# Designing a minibinder against the LPP20 lipoprotein

The target is the LPP20 lipoprotein from Bacteroidota, possibly just one domain of it. The site spans an extended segment near its N-terminus, a beta sheet and neighboring helices.

Target sequence: MKSNLRGLIRSGAILGSFIIAFSACKSKKNAATPIEKNSGAVELTVPFSSKEFYSDKESFRAKSSGNSPDQPTARKIALQNAKSEMAGLIQTTIKKVTDQYTQQRTVGNQADFNNKFEELAREVTNQELVDVRVIGEKLFKEQNNTYTYWIAIEANKQTVMNGIDKGVANNKKIEQDYDKKKFEEIFNAEMDKLAKERGGN

Starting binder, 76 residues: MKKVDEKDVRLFRLPDGSYLLVIRLADTGEEVYAYVDLDELMKFLPYLINFRPGKRTIVEYDPETGTIARVYREAQ

In silico complex, binder last:
């Protein structure tokens, strides 16, 4: 209740003063940012913002959160959400690699090859997520007496690649159209792109 | 609709217990200031700090109120 009144009073006075005071220095001082309008605002560190928590050439990394009045439940939700993010990251990466591979090479039936690789991608991803490595955890107690848990997880690129190779070796229809060296070359190029998106190498 | 670069997300706690997200848009360099409560923060922040290959993150927001309607991913 009282916090809204304080914000309104300061916001109005500050805006008027800045405009008049800087009539000669114009456009950059026209309005206070919401940060400047909220004098009691405190910047928080976004969890897992340092580079070791982003994907790089060797690792898929994902992070997420969960909230619950029950601390173990908050952690369970956070881990499940982080795994969901990781699954999407790995499967989308494999899909991009597969699409590029089939654009660069002739396969027997492209639709069949792509469908079987989507199935393989899900299988490899699910296996990797069974024992995914937790690389960071943070716990916050919120003002409403709930808990927010943040979890960061990591999956090794080579382990994912090895899983793909095993799945291909057990599938004669895929194996006959699969050039391991070319597929790995494209996969590594995609991992280099991931490394450059945020905080990578 | 705006593309979000996760490197440019900042988070503030406000005196009333709510939050302010600052999202710097990759295509324009413009900053979006969004007021969020805890439930919205838990829903939106993972989209902003995780990358998904072949997709971009879209933030639907109302500049008049400083609020986010939703955050989602779409194919590039």
């Amino acid at each position: 209740m009282k916090s809204n009144l304080r914000g309104l009073i300061r916001s109005g006075a500050i805006l008027g003063s800045f405009i008049i005071a800087f009539s000669a220095c114009k456009s950059k001082k026209n309005a206070a940012t919401p940060i400047e309008k909220n004098s009691g605002a405190v910047e928080l560190t976004v969890p897992f913002s340092s580079k070791e928590f982003y994907s790089d050439k060797e690792s898929f990394r994902a992070k997420s959160s969960g909230n619950s009045p029950d601390q173990p439940t908050a952690r369970k939700i956070a881990l499940q959400n982080a795994k969901s993010e990781m699954a999407g990251l790995i499967q989308t990466t494999i899909k991009k690699v597969t699409d590029q591979y089939t654009q660069q090479r002739t396969v027997g039936n492209q639709a069949d090859f792509n469908n079987k690789f989507e199935e393989l991608a899900r299988e490899v991803t699910n296996q990797e997520l069974v024992d995914v490595r937790v690389i960071g955890e943070k716990l916050f107690k919120e003002q409403n007496n709930t808990y927010t848990y943040w979890i960061a997880i990591e999956a090794n690129k080579q382990t994912v690649m090895n899983g793909i190779d095993k799945g291909v070796a057990n599938n004669k229809k895929i194996e006959q159209d699969y050039d391991k060296k070319k597929f790995e070359e494209i996969f590594n190029a995609e991992m280099d792109k991931l490394a450059k998106e945020r905080g990578g190498n | 609709m705006k593309k979000v670069d996760e490197k440019d997300v900042r988070l503030f706690r406000l005196p009333d217990g709510s939050y302010l997200l600052v999202i710097r848009l990759a295509d324009t360099g413009e900053e979006v200031y969004a007021y969020v409560d805890l439930d919205e923060l838990m829903k939106f922040l993972p989209y902003l700090i995780n990358f998904r290959p072949g997709k971009r993150t879209i933030v639907e927001y109302d500049p008049e109120t400083g609020t986010i309607a939703r955050v989602y991913r779409e194919a590039q």

Every structure and binding outcome here comes from computation, not experiment.

Initially, binder strand 2 pairs with the backbone of target Val42 and Leu44. Binder helix 1 lies across the target's sheet near Trp150, and the following loop reaches the target helix bearing Glu85. Each variant is made from, and compared with, the best design so far.

## The binder's strands and helix 1

The variant with aspartate in place of Lys7, tyrosine in place of Arg10 and tyrosine in place of Leu45 has sharply reduced predicted affinity. Binder Arg10 originally forms a salt bridge with target Glu43, while Leu45 in helix 1 rests against target Trp150. No reliable complex emerges, so a lost charge pair and crowding at the tryptophan are only possible causes.

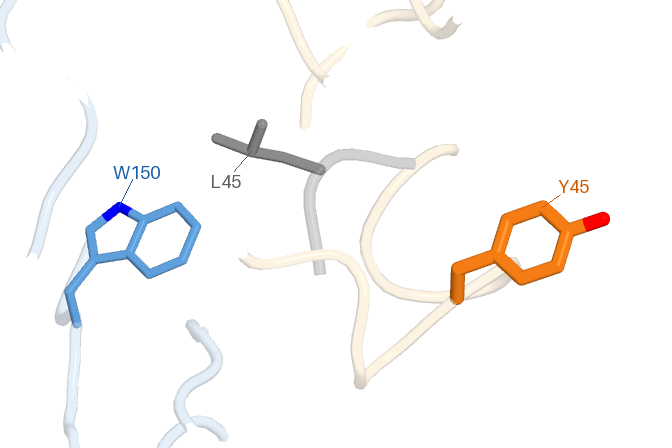
Tyrosine in place of binder Leu45, overlaid on the earlier pose near target Trp150, with the old side chain gray, the new one orange and the target blue. The close-ups each come from a single predicted structure, whose polar contacts are dashed; only those that persist from model to model count as bonds in the text.

Serine in place of Tyr35 with histidine in place of Leu38 is predicted to be unfavorable for binding. The histidine preserves leucine's contact with target Glu142 and adds a hydrogen bond, while the serine gives up tyrosine's glancing contact with target Pro34 and Asn38. The binder shifts, and the added bond apparently cannot offset the other changes.

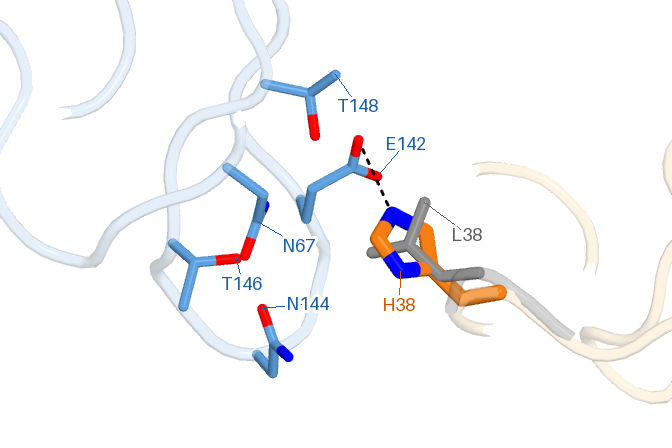
Histidine in place of binder Leu38, with target Asn67, Glu142 and Thr148.

Swap in alanine in place of Lys7 and proline in place of Arg52, and the model gives a much weaker binder. Binder position 7 only grazes the target either way. Proline, however, loses arginine's salt bridge to target Glu85 and its packing against Gly88 and Thr92 on that helix. Neighboring binder Phe51 also leaves target Leu194 and Glu197, making the loop substitution the likelier cause.

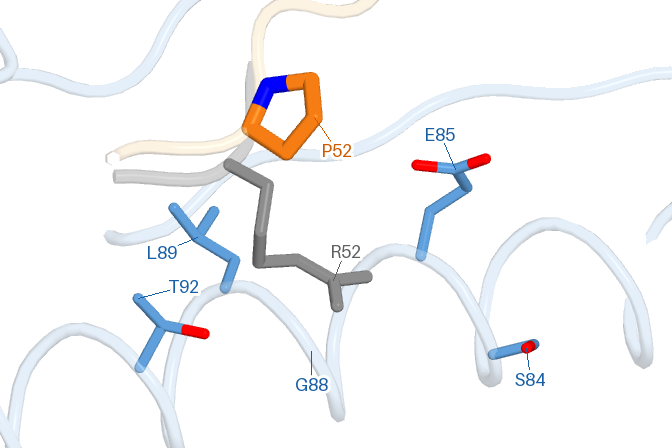
Proline in place of binder Arg52, with target Glu85, Gly88 and Thr92.

Introducing glutamate in place of Tyr19 and arginine in place of Leu20 greatly lowers predicted affinity. On binder strand 3, Tyr19 normally covers target Leu44 and hydrogen bonds to target Glu142, while Leu20 meets target Pro34 and Ile35. The variant cannot be placed reliably, but charges plausibly suit these greasy contacts poorly, and the glutamate may repel Glu142.

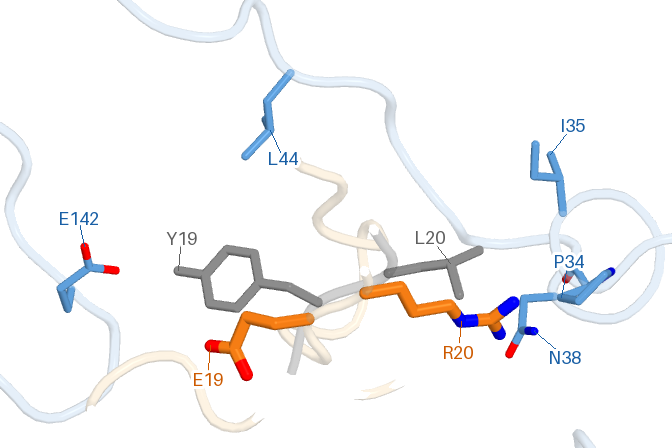
Glutamate and arginine in place of binder Tyr19 and Leu20, overlaid on the earlier pose near target Ile35, Leu44 and Glu142.

Should the binder carry tryptophan in place of Val9, lysine in place of Leu20 and arginine in place of Leu38, its affinity is expected to fall steeply. The tryptophan gains packing against target Val46, but the lysine abandons target Pro34 and Ile35. The arginine leaves target Glu142 to touch Asn67 and hydrogen bond to Thr148 on the same sheet. Losing both leucines may outweigh these gains.

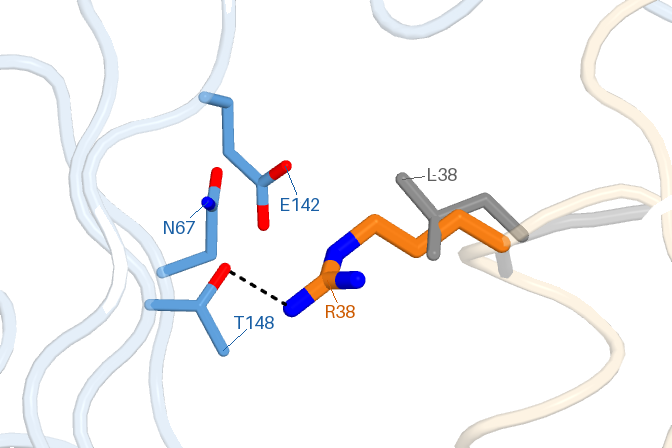
Arginine in place of binder Leu38, with the old binder overlaid on the new pose near target Asn67, Glu142 and Thr148.

For alanine in place of Leu25 and glutamine in place of Met42, the computed change in binding is an increase. Binder position 25 has no lasting target contact either way. In helix 1, methionine lies against target Asn67 and Thr148; glutamine keeps the former and hydrogen bonds to target Ser65, a reasonable match for this polar patch. The binder also shifts, and its Glu6 and Leu48 engage target Arg198. Either substitution could be responsible, and both carry forward.

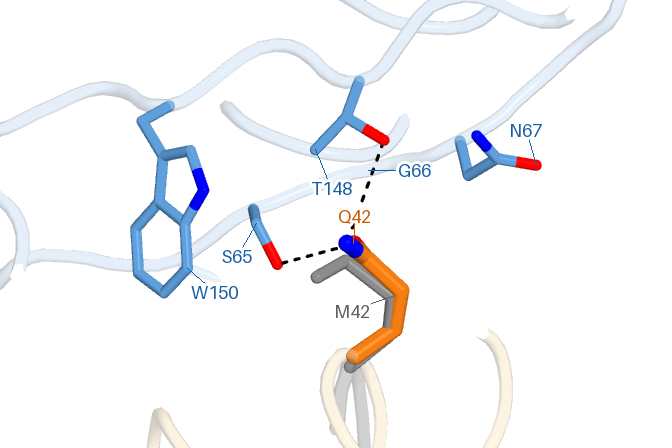
Glutamine in place of binder Met42, with target Ser65, Asn67 and Thr148.

## Around target Glu85

The variant with proline in place of Asn50 and tyrosine in place of Glu64 shows a large loss of modelled affinity. Binder Glu64 has no regular target partner, whereas binder Asn50 hydrogen bonds to the backbone of target Lys63 and touches target Glu85. Proline lacks that side-chain amide and restricts the loop, a plausible explanation, although the resulting complex is uncertain.

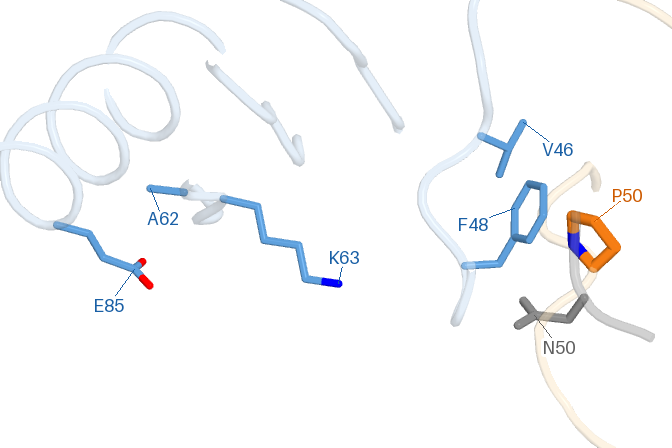
Proline in place of binder Asn50, with target Ala62, Lys63 and Glu85.

Serine in place of Asp39 with tyrosine in place of Arg52 is favorable for predicted binding. Binder position 39 stays out of steady contact. Tyrosine trades arginine's salt bridge for hydrogen bonds to both the side chain and backbone of target Glu85, and it packs against target Leu89 as well as Gly88 and Thr92. A ring with a polar tip seems to suit this helix, though the serine or an accompanying shift in strand 2 pairing may contribute. Both substitutions join the best design so far.

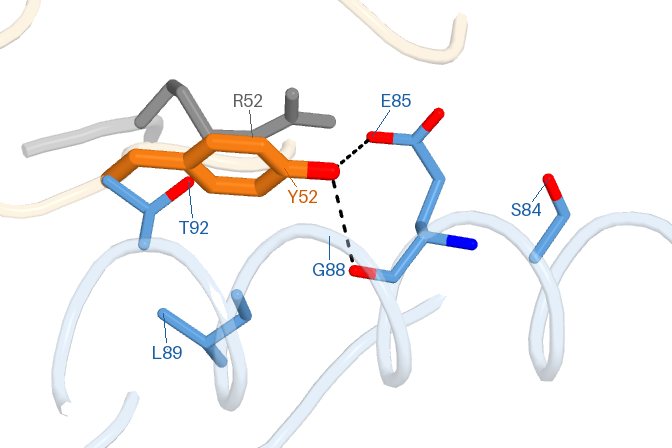
Tyrosine in place of binder Arg52, with target Glu85, Gly88, Leu89 and Thr92.

Put leucine in place of Arg73 and glutamate in place of Gln76, and the binder ends up far weaker in the prediction. Binder strand 6 loses its salt bridge from Arg73 to target Glu85, and the terminal residue no longer brushes target Arg198. The binder docks differently, suggesting that the salt bridge helps orient it.

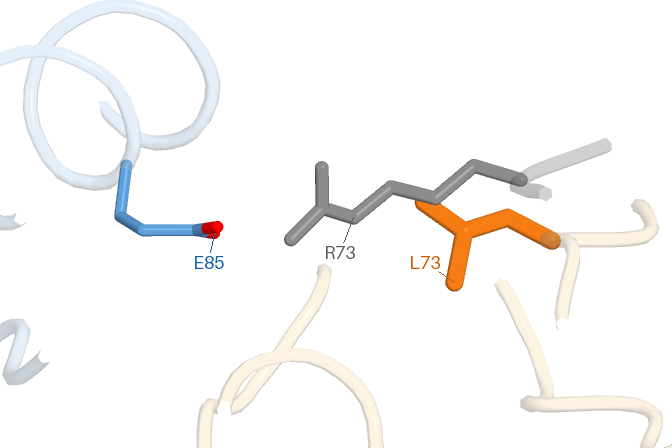
Leucine in place of binder Arg73, with target Glu85.

## Strand 2 and the loop after helix 1

Introducing isoleucine in place of Leu11 and asparagine in place of Glu64 leaves predicted affinity about the same. Isoleucine retains leucine's contact with target Val46 and adds packing and backbone pairing with target Leu44, while binder position 64 remains unengaged. Binder Arg13 moves its backbone bond from target Leu44 back to Val42, so this looks like an exchange of comparable strand arrangements. Neither substitution is kept.

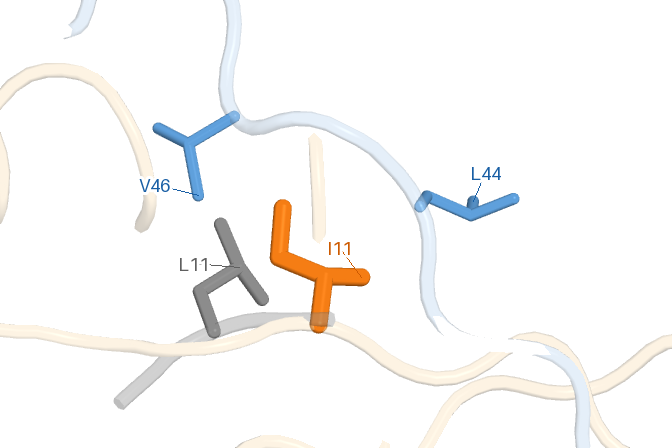
Isoleucine in place of binder Leu11, with the old binder overlaid on the new pose near target Leu44 and Val46.

Should the binder carry leucine in place of Ala25, isoleucine in place of Tyr52 and aspartate in place of Ala75, its computed affinity drops sharply. Binder positions 25 and 75 make no steady target contact before or after. Isoleucine still covers target Gly88, Leu89 and Thr92 but loses the hydrogen bonds to Glu85, hinting that packing alone is insufficient here.

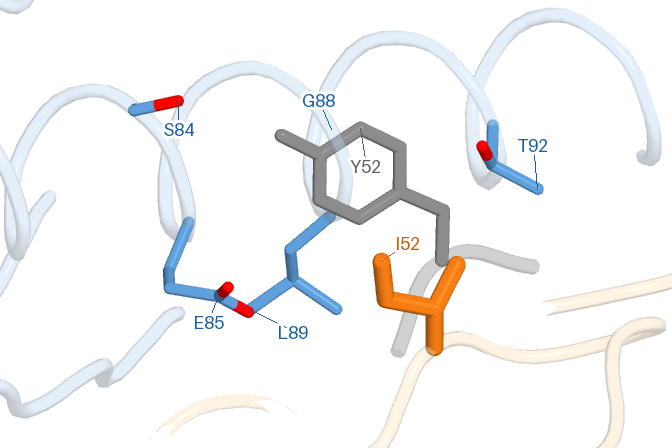
Isoleucine in place of binder Tyr52, with target Glu85, Leu89 and Thr92.

With histidine in place of Arg13, leucine in place of Ile49 and methionine in place of Tyr52, the predicted change in binding is a large decrease. Histidine still pairs with the target backbone but loses arginine's salt bridge to target Glu142 and contact with Phe140 nearby. Binder residue 49 moves from target Lys63 to Trp150. Methionine retains only target Thr92, again consistent with a need to engage Glu85.

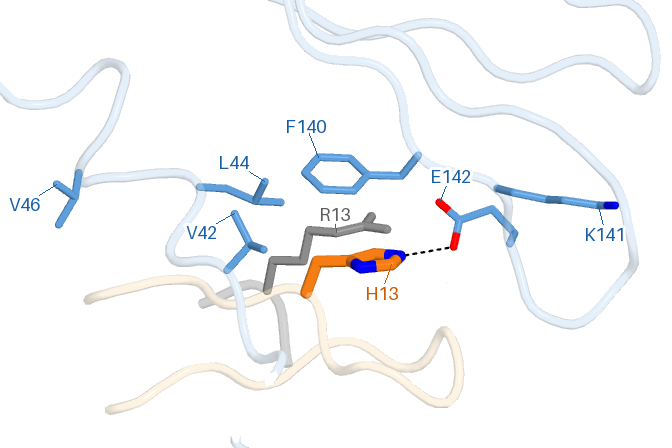
Histidine in place of binder Arg13, with target Val42, Leu44, Phe140 and Glu142.

The variant with isoleucine in place of Gly54, tryptophan in place of Glu64 and tyrosine in place of Arg73 has much lower modelled affinity. Beforehand, binder Gly54 skims target Lys96 and Glu190, and binder Glu64 has no lasting partner. No dependable pose results, but tyrosine cannot reproduce the salt bridge to target Glu85, and a branched residue may strain the glycine's loop.

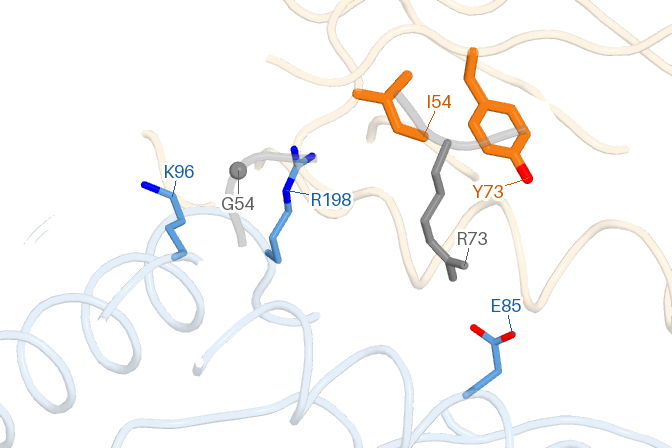
Isoleucine and tyrosine in place of binder Gly54 and Arg73, overlaid on the earlier pose near target Glu85, Lys96 and Arg198.

Combining leucine in place of Phe12, glutamine in place of Phe51 and serine in place of Pro53 is predicted to be highly unfavorable for binding. In the best design so far, Phe12 meets target Leu44, Phe51 meets target Tyr54 and Arg198, and Pro53 nestles among target Thr93, Lys96, Glu190 and Leu194. Removing these rings probably costs packing at both ends of the interface, though the variant's placement is too uncertain to tell.

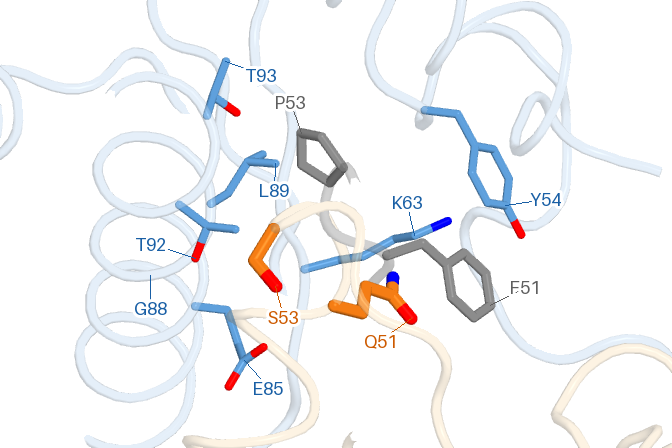
Glutamine and serine in place of binder Phe51 and Pro53, overlaid on the earlier pose near target Tyr54, Leu89 and Thr93.

## The target's sheet, extended segment and C-terminal end

Swap in lysine in place of Glu30, aspartate in place of Gln42 and glutamate in place of Gly66, and the binder is predicted to be much weaker. Binder Gln42 only grazes the target in the current pose, while aspartate hydrogen bonds to target Ser65 and the Asn67 backbone. Neither of the other new residues holds a target contact. The contacts do not explain this loss.

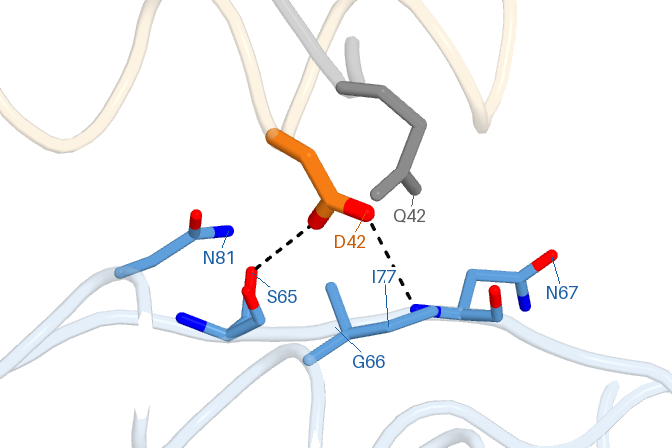
Aspartate in place of binder Gln42, with the old binder overlaid on the new pose near target Ser65, Gly66 and Asn67.

Introducing methionine in place of Leu11 and isoleucine in place of Glu30 lowers expected affinity. Binder position 30 remains unengaged. Methionine pairs and packs with target Leu44 but lets go of target Val46, which isoleucine retains at this position. A branched side chain may fit better, although an indirect effect from position 30 is possible.

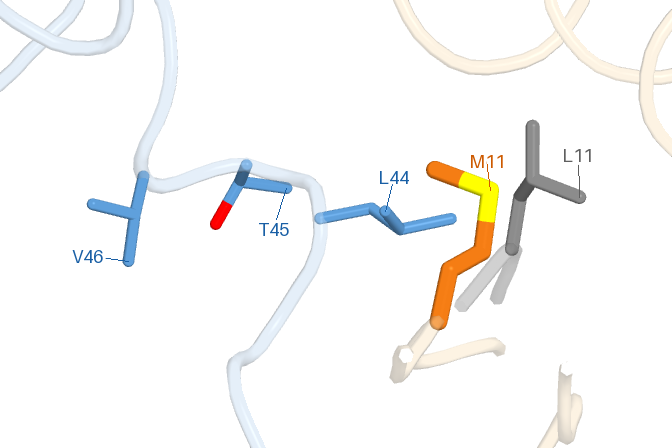
Methionine in place of binder Leu11, with target Leu44, Thr45 and Val46.

Should the binder carry proline in place of Phe12 and arginine in place of Lys55, its predicted affinity falls a long way. Before the change, binder Phe12 rests on target Leu44, and binder Lys55 touches target Thr92 and makes a backbone hydrogen bond to target Arg198. There is no trustworthy new pose, but proline tends to distort beta strands and could disrupt the pairing on either side.

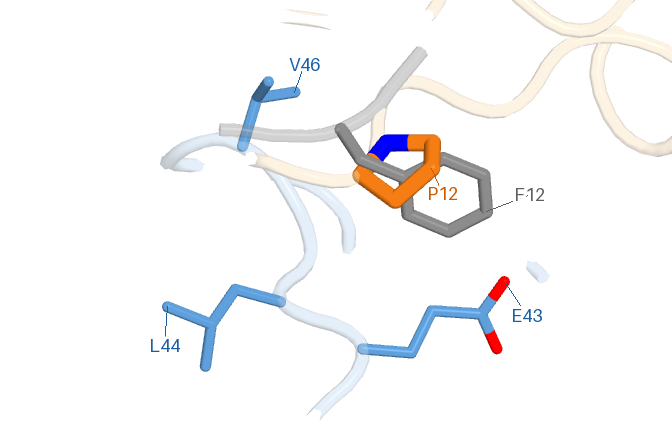
Proline in place of binder Phe12, overlaid on the earlier pose near target Glu43, Leu44 and Val46.

For phenylalanine in place of Glu6, lysine in place of Tyr47 and proline in place of Ala75, computed binding increases. Binder residue 6 exchanges its salt bridge with target Arg198 for a backbone hydrogen bond, and binder Lys7 gains one too. The new lysine just reaches target Glu85, perhaps adding attraction where tyrosine has no steady contact, while binder position 75 stays unengaged. Strand 2 returns to its original pairing, but it also does so in several losing variants. No single substitution can be credited, and all three are kept.

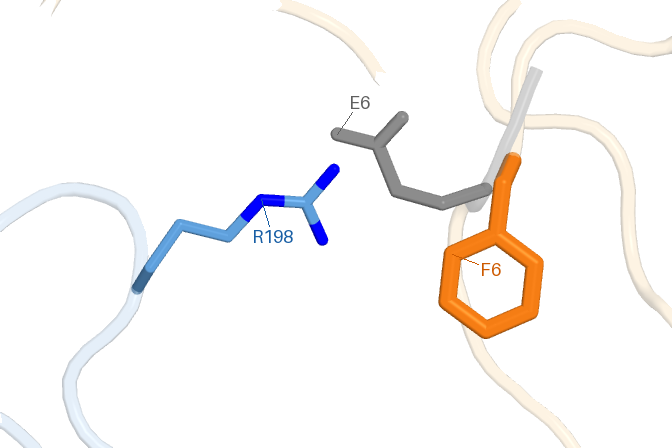
Phenylalanine in place of binder Glu6, with target Arg198.

## The whole interface

The overall best design carries Phe6, Ala25, Ser39, Gln42, Lys47, Tyr52 and Pro75. It is predicted to bind far better than the start, with a confidently modelled interface.

Final sequence: MKKVDFKDVRLFRLPDGSYLLVIRAADTGEEVYAYVDLSELQKFLPKLINFYPGKRTIVEYDPETGTIARVYREPQ

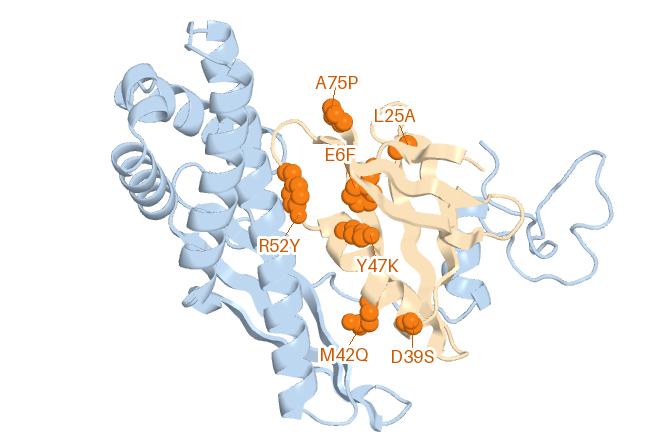
The final complex, with the target pale blue, the binder pale orange and side chains that differ from the start as orange spheres.

The predictions favor a binder strand that pairs with target Val42 and Leu44. That strand does best with leucine or isoleucine at 11, phenylalanine at 12 and arginines at 10 and 13, with Arg10 facing target Glu43. Nearby, binder Tyr19 spans target Leu44 and Glu142. Along helix 1, nonpolar Leu45, Pro46 and Ile49 cover target Trp150, and neutral, polar Gln42 meets target Ser65.

Around target Glu85, the favored binder has tyrosine at 52 for combined packing and hydrogen bonding, and arginine at 73 for a salt bridge. Its Asn50 holds the backbone of target Lys63, while its Phe51 and Pro53 supply ring packing.

Because the substitutions come in groups, the cautions are inferences. The predictions disfavor proline at binder positions 12, 50 and 52, charges at 19 and 20, histidine or arginine at 38, a purely nonpolar side chain at 52, and loss of the positive charge at 73.